Mutational analysis of a nanobody against a PD(D/E)XK endonuclease domain

The surface covered by the nanobody lay in the C-terminal half of the target sequence, from a PD(D/E)XK endonuclease domain-containing protein of a Flammeovirgaceae bacterium. Its loops, strands and short helices presented hydrophobic side chains interspersed with acidic ones.

Target sequence: MTTIRKGRIGELEVTQDLLKKGWNVYSPVVDDHGIDLVAEKGNITHHIQVKTKRPSKGKTSIEVVIRIPSKADYLAVPLAMHKCVCYIPVDVSVESFKNKKSIALAFKKSKNGQVVDRNWYEDYLELPE

Starting nanobody sequence: DVQLQESGGGLVQAGGSLRLSCAASGSVSRFHSMGWWRQAPGKEREFVARIFRSGRTKLADSVKGRFTISIDSAENTLALQMNRLKPEDTAVYYCFAQLARAYWGQGTQVTVSS

In silico complex, binder last:
């Protein structure tokens, strides 16, 4: 499967998730770097960049690069294995990892007894209204 | 256009407790997360606690077991319960709320005397 097809599938997965959650969804007419979708509900508009990730077998997390400055408000990350989409705000000023250029988004528990400050995928399932 | 106002700071003896509150101009239920950072004199700002819409929380290692973060939807406030306070907890405490952007309050001073 080509990179272009994977990217489009990711955008369709995000679009489906947003529609199910009651958002209007718009796509740019021109491929403008950094914005793949626009979600709208009432007076709220979010510019979304889709990040399509395919974790290797056995991985417990994925790494999502956050490029700053970004034109997007959110990075949307489809997680097909969990049938969900995560929405990561690009404004990282509140994050304890703010000096890093990526976020590790955990989707399986790590080894028993390991205490790691992880960003759990279920905390990112909602796009704020 | 989110406005945040902290309250509940003050002077307390070591071992004591304080409860900080953060009032928001919009419904607290709409934010992705809310939380607290603090800054002691001469130090960089540091993360204290965060609560997500799901109710899941994250706390800095230095405050785990002593601090509790919660949202009171009826009062439309974020709260930070601080127990067994230490002089090292002395700082200005800043509330934040996150939508796509992060919004910050002006801070409230907490001073823990020995």
């Amino acid at each position: 499967m080509t990179t272009i097809r994977k990217g489009r599938i990711g955008e369709l997965e995000v679009t489906q998730d947003l529609l199910k959650k009651g958002w209007n969804v718009y796509s740019p007419v021109v491929d403008d770097h950094g914005i793949d979708l626009v979600a709208e509900k009432g007076n709220i508009t979010h510019h979304i960049q889709v990040k399509t990730k395919r974790p290797s077998k056995g991985k417990t997390s994925i790494e999502v690069v956050i490029r700053i400055p970004s034109k997007a408000d959110y990075l949307a990350v489809p997680l097909a294995m969990h049938k969900c989409v995560c929405y990561i705000p690009v404004d990282v000023s509140v994050e304890s990892f703010k000096n890093k250029k990526s976020i590790a988004l955990a989707f399986k528990k790590s080894k028993n007894g390991q205490v790691v400050d992880r960003n759990w995928y279920e905390d990112y399932l909602e796009l704020p209204e | 256009d989110v406005q945040l106002q902290e309250s509940g700071g003050g002077l307390v003896q070591a071992g004591g407790s304080l409860r900080l509150s953060c009032a928001a101009s919009g419904s607290v239920s709409r934010f992705h997360s809310m939380g607290w950072w603090r800054q002691a004199p001469g130090k960089e700002r540091e993360f204290v606690a965060r609560i997500f819409r799901s109710g899941r929380t994250k706390l800095a290692d230095s405050v785990k077991g002593r601090f509790t973060i919660s949202i009171d939807s009826a009062e439309n406030t974020l709260a930070l319960q601080m127990n067994r306070l230490k002089p090292e907890d002395t700082a200005v405490y800043y509330c934040f709320a996150q939508l796509a952007r992060a919004y910050w309050g002006q801070g409230t001073q907490v001073t823990v005397s020995s």

All structures were modelled, so every effect on binding was a prediction rather than a measurement. Residues were numbered sequentially along each chain, without an antibody numbering scheme. Each round mutated the template, meaning the best binder so far, beginning with the starting nanobody.

1. A100L was predicted to destabilize the complex severely. In CDR3, A100 had rested against target D73 and Y74, with a hydrogen bond from its backbone to Y74. The leucine variant could not be placed reliably, which suggested too little room for a larger side chain.

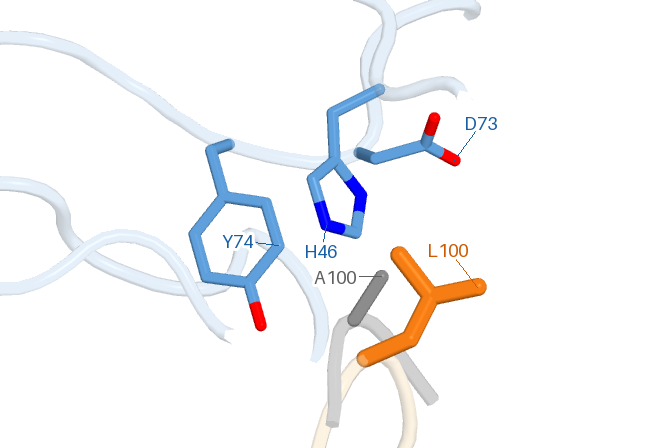
A100L beside target H46, D73 and Y74, with the old side chain in gray, the new one in orange and target residues in blue. These views use one predicted model apiece and draw its polar contacts as dashes; the text counts only contacts that most of the models share.

2. S54L+R56I was expected to be a much weaker binder. Both CDR2 residues had engaged target D123, S54 by a hydrogen bond and R56 by a salt bridge, and R56 also lay against target W120. No dependable binding mode emerged, plausibly because aliphatic side chains could not satisfy the carboxylate.

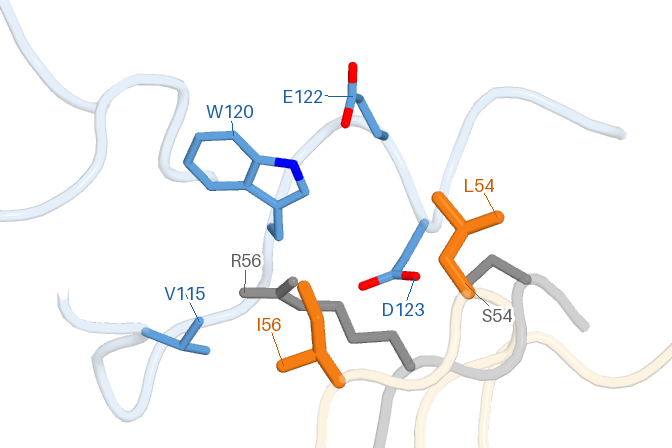
S54L+R56I with target V115, W120, E122 and D123.

3. K58Y was predicted to improve binding and entered the template. This CDR2 position exchanged a salt bridge with target D117 for packing against target R118. In the binder framework, W37 gained contacts with target S96 and F97, and R45 with F97. The added packing apparently outweighed the lost charge pair.

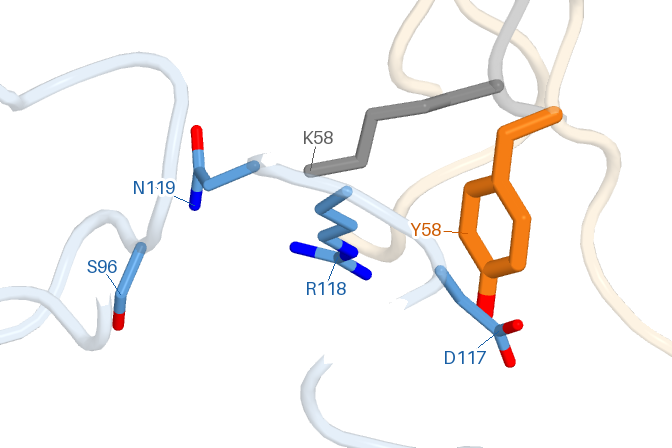
K58Y with target S96, D117, R118 and N119.

4. R50A was predicted to impair binding greatly. In CDR2, R50 had formed a salt bridge with target E95 and a hydrogen bond with target Y124, whereas alanine made no lasting contact. Binder hydrogen bonds to target V94 and D91 also disappeared, suggesting that the arginine helped seat the wider interface.

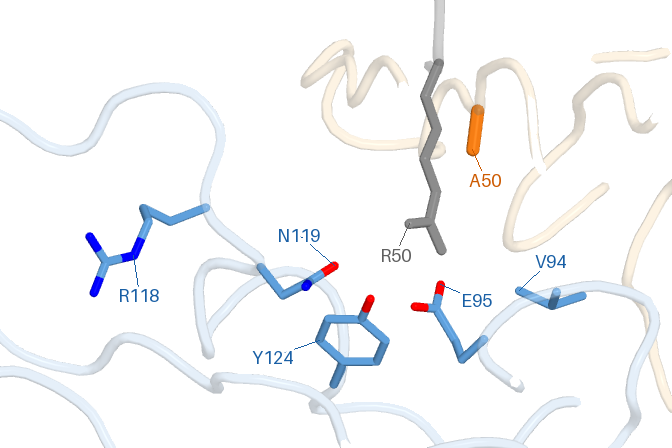
R50A with target V94, E95 and Y124.

5. For R50L+F52M+A102L, the prediction was a strongly destabilized complex. M52 preserved packing against target D123 and Y124, and L102 in CDR3 met target V92, but the bonds from position 50 to target E95 and Y124 and from 102 to target D91 were lost. The binder also shifted. Given round 4, removing R50 probably contributed.

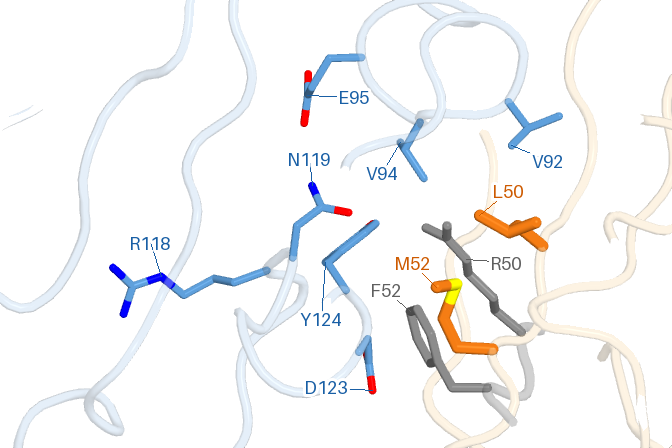
R50L+F52M with target V92, V94, E95, D123 and Y124.

6. H32N+R53S+S54T was expected to be a stronger binder and became the template. In CDR1, position 32 left target Y74 and P128 to contact Y124 and hydrogen-bond to the D123 backbone. T54 kept the hydrogen bond to target D123 and added packing, while S53 gave up only a glancing contact with target E126. No single mutation could be credited.

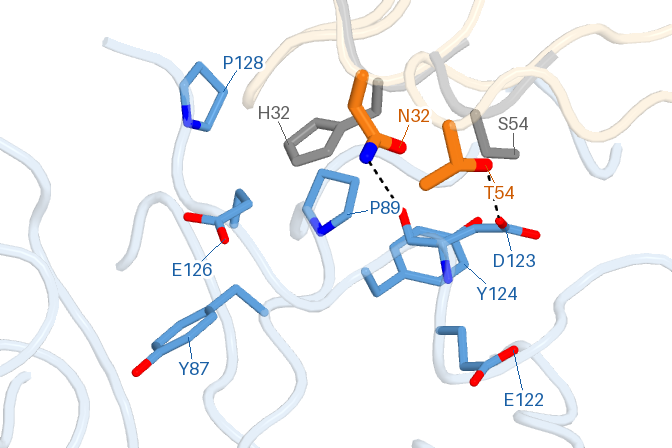
H32N+S54T with target D123, Y124, E126 and P128.

7. Y58F was predicted to leave binding essentially unchanged, so the template kept tyrosine. Y58 by now only grazed the target loop around D117, whereas phenylalanine lay against target V116, D117, R118 and W120. The hydroxyl seemed dispensable, and the closer packing brought no evident benefit.

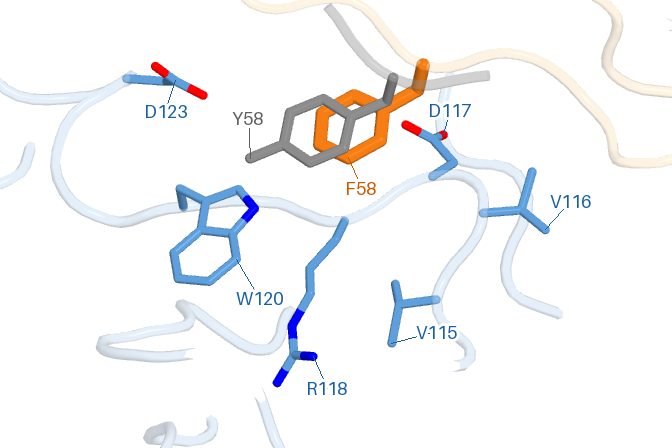
Y58F with target V116, D117, R118 and W120.

8. N32L+Y58L was predicted to stabilize the complex, and both mutations were carried forward. Position 32 traded its contacts with target D123 and Y124 for Y74, P89 and P128, whose rings offered a nonpolar surface suited to leucine. L58 settled against target D117. Burial of L32 was a plausible cause, although it was not tested alone.

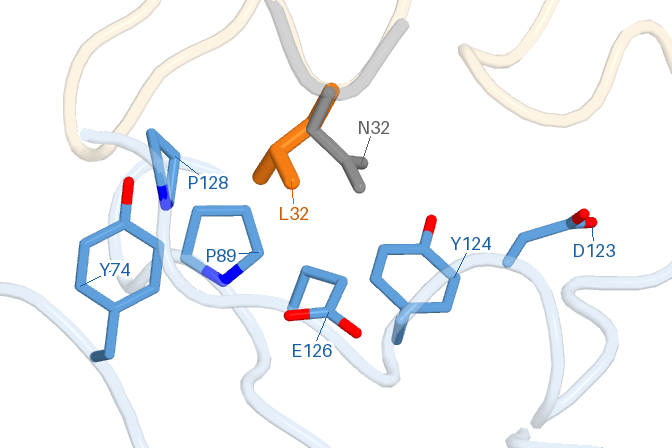
N32L with target Y74, P89, Y124 and P128.

9. A much weaker binder was expected from F52H. In CDR2, F52 had covered target D123 and Y124, but histidine retained only D123, and binder W37 lost its hydrogen bond to the target V94 backbone. Despite new contacts with target E95 elsewhere, the smaller, more polar ring appeared a poor substitute.

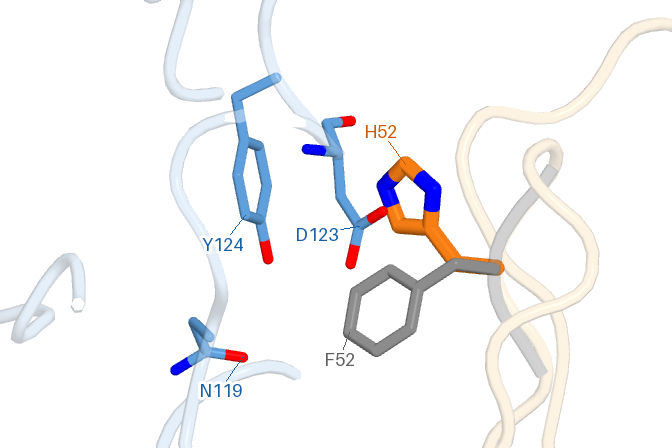
F52H with target N119, D123 and Y124.

10. R56Y was predicted to impair binding severely. R56 had made a salt bridge with target D123 and a hydrogen bond to the target R118 backbone, and the variant yielded no trustworthy arrangement of the complex. Consistent with round 2, this site seemed to need a long, positively charged side chain.

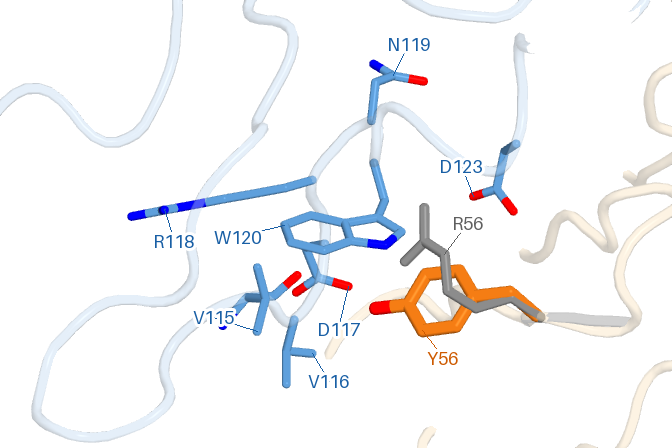
R56Y, superimposed on the template's pose, with target R118, W120 and D123.

11. L32F+F96V+L99A was predicted to destabilize the complex greatly. F32 kept target P89 but exchanged Y74 and P128 for D123 and Y124. In CDR3, V96 no longer reached target V94, and A99 lost target P128. Poorer coverage of these nonpolar patches probably mattered, though the three effects could not be separated.

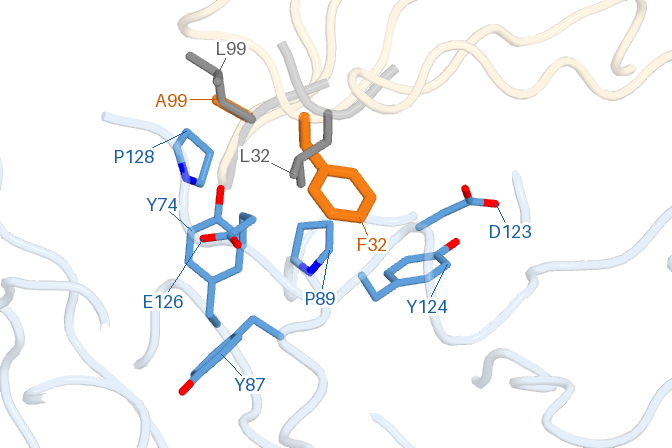
L32F+L99A with target Y74, P89, Y124 and P128.

12. R50S+F52V+L58P was expected to bind far more weakly. Serine lost the bonds to target E95 and Y124, valine retained target D123 but not Y124, and proline contacted target R118 instead of D117. The first two losses echoed rounds 4 and 9, leaving the effect of proline unknown.

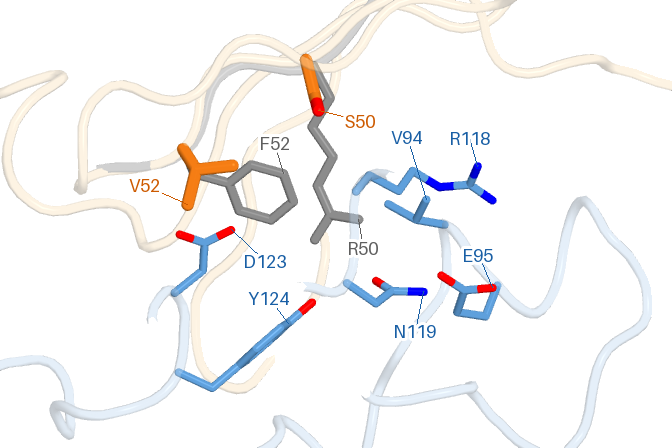
R50S+F52V with target E95, D123 and Y124.

13. Impaired binding was predicted for R30H+L59F+F96H. Binder position 30 remained peripheral, and 59 made no persistent target contact before or after. H96 lost the packing of phenylalanine against target V94 and merely brushed V92, and the binder moved. Position 96 was thus the likeliest contributor, though not an isolated one.

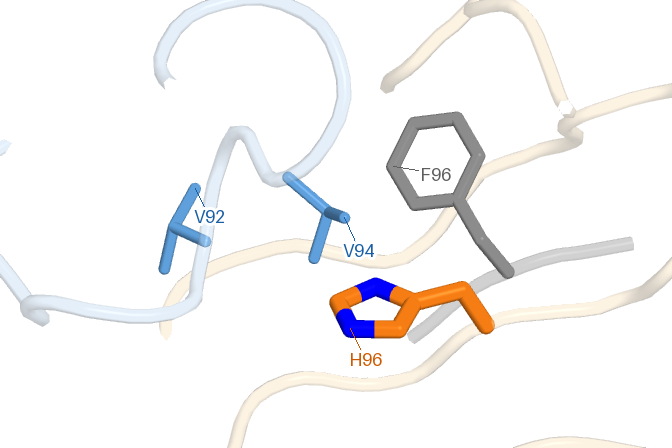
F96H with target V92 and V94.

14. A102R was predicted to destabilize the complex markedly. The backbone hydrogen bond to target D91 survived, but binder W37 lost its hold on target V94 and S96. The local contact did not explain the result; the bulkier residue may have disturbed how the framework sat.

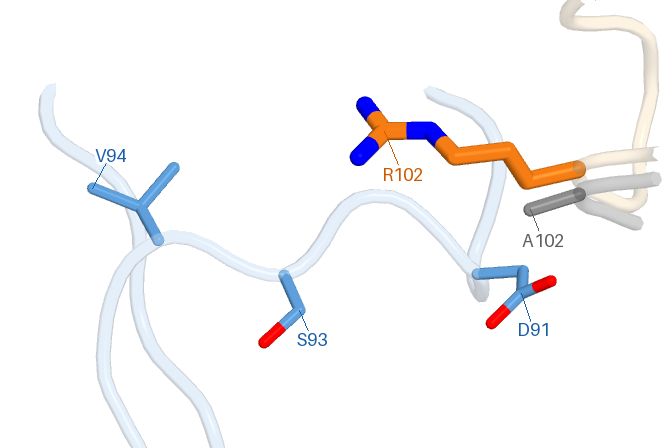
A102R with target D91, S93 and V94.

15. T54R+A102K was expected to be a weaker binder. R54 formed a salt bridge with target E122, and K102 added one with target D91. However, the contacts of T54 with target D123 and of binder W104 with target V94 were lost. The new charge pairs apparently did not compensate.

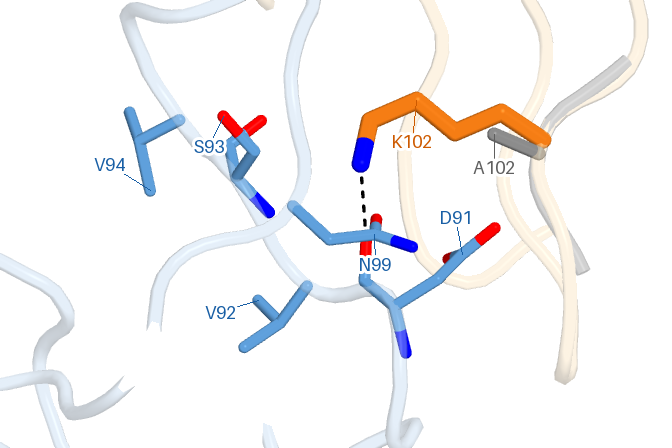
A102K with target D91, S93 and V94.

16. F52M was predicted to impair binding. Methionine still lay against target D123 and Y124, but the hydrogen bonds from binder R50 to target Y124 and binder W37 to target V94 disappeared. The penalty was smaller than for histidine, suggesting that hydrophobicity helped but the phenyl ring fitted best.

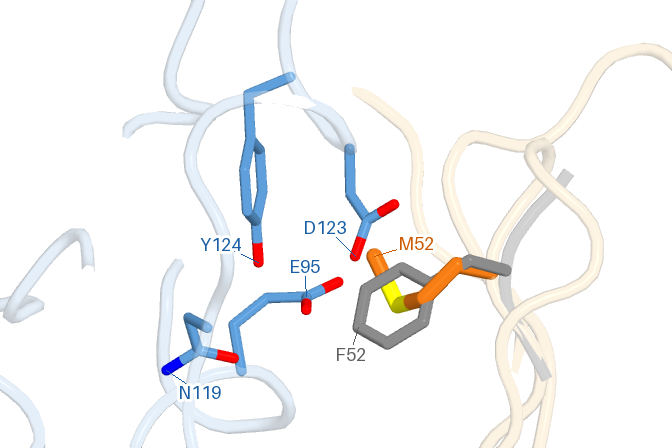
F52M with target E95, N119, D123 and Y124.

The best design was the template from round 8, which carried H32L+R53S+S54T+K58L and was expected to be a much stronger binder than the starting nanobody.

Final sequence: DVQLQESGGGLVQAGGSLRLSCAASGSVSRFLSMGWWRQAPGKEREFVARIFSTGRTLLADSVKGRFTISIDSAENTLALQMNRLKPEDTAVYYCFAQLARAYWGQGTQVTVSS

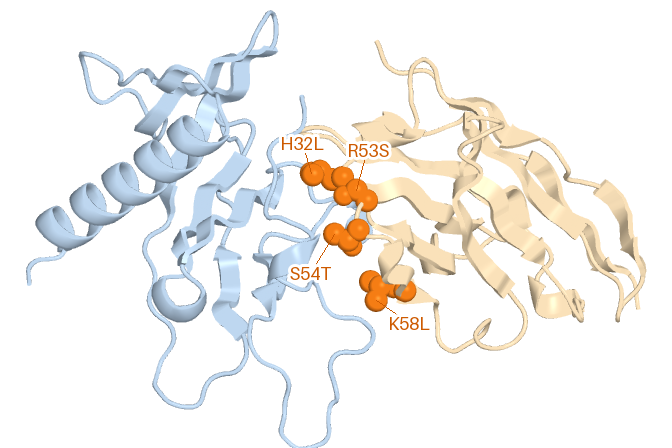
The whole final complex, with the target in pale blue, the binder in pale orange and side chains that differ from the start as orange spheres.

Overall, the predictions favored a binder that met the acidic residues of this target with precisely placed polar groups in CDR2: R50 at target E95 and Y124, and R56 with a small hydroxyl-bearing residue at 54 at target D123. Between them, phenylalanine was preferred at 52, against target Y124. Binder position 58 was more permissive, accepting tyrosine, phenylalanine or leucine without needing a salt bridge.

The favored designs also covered two nonpolar patches, with binder L32 and L99 around target Y74, P89 and P128, and binder W37, F96, Q98 and W104 around target V94. Alanine was preferred at binder 100 and 102, where the backbone supplied the hydrogen bonds. The predictions argued against enlarging these alanines, removing R50 or R56, or adding positive charge merely because an acidic residue was near. They also disfavored smaller or more polar residues at 52 and, on the less certain evidence of combined mutations, at 96 and 99.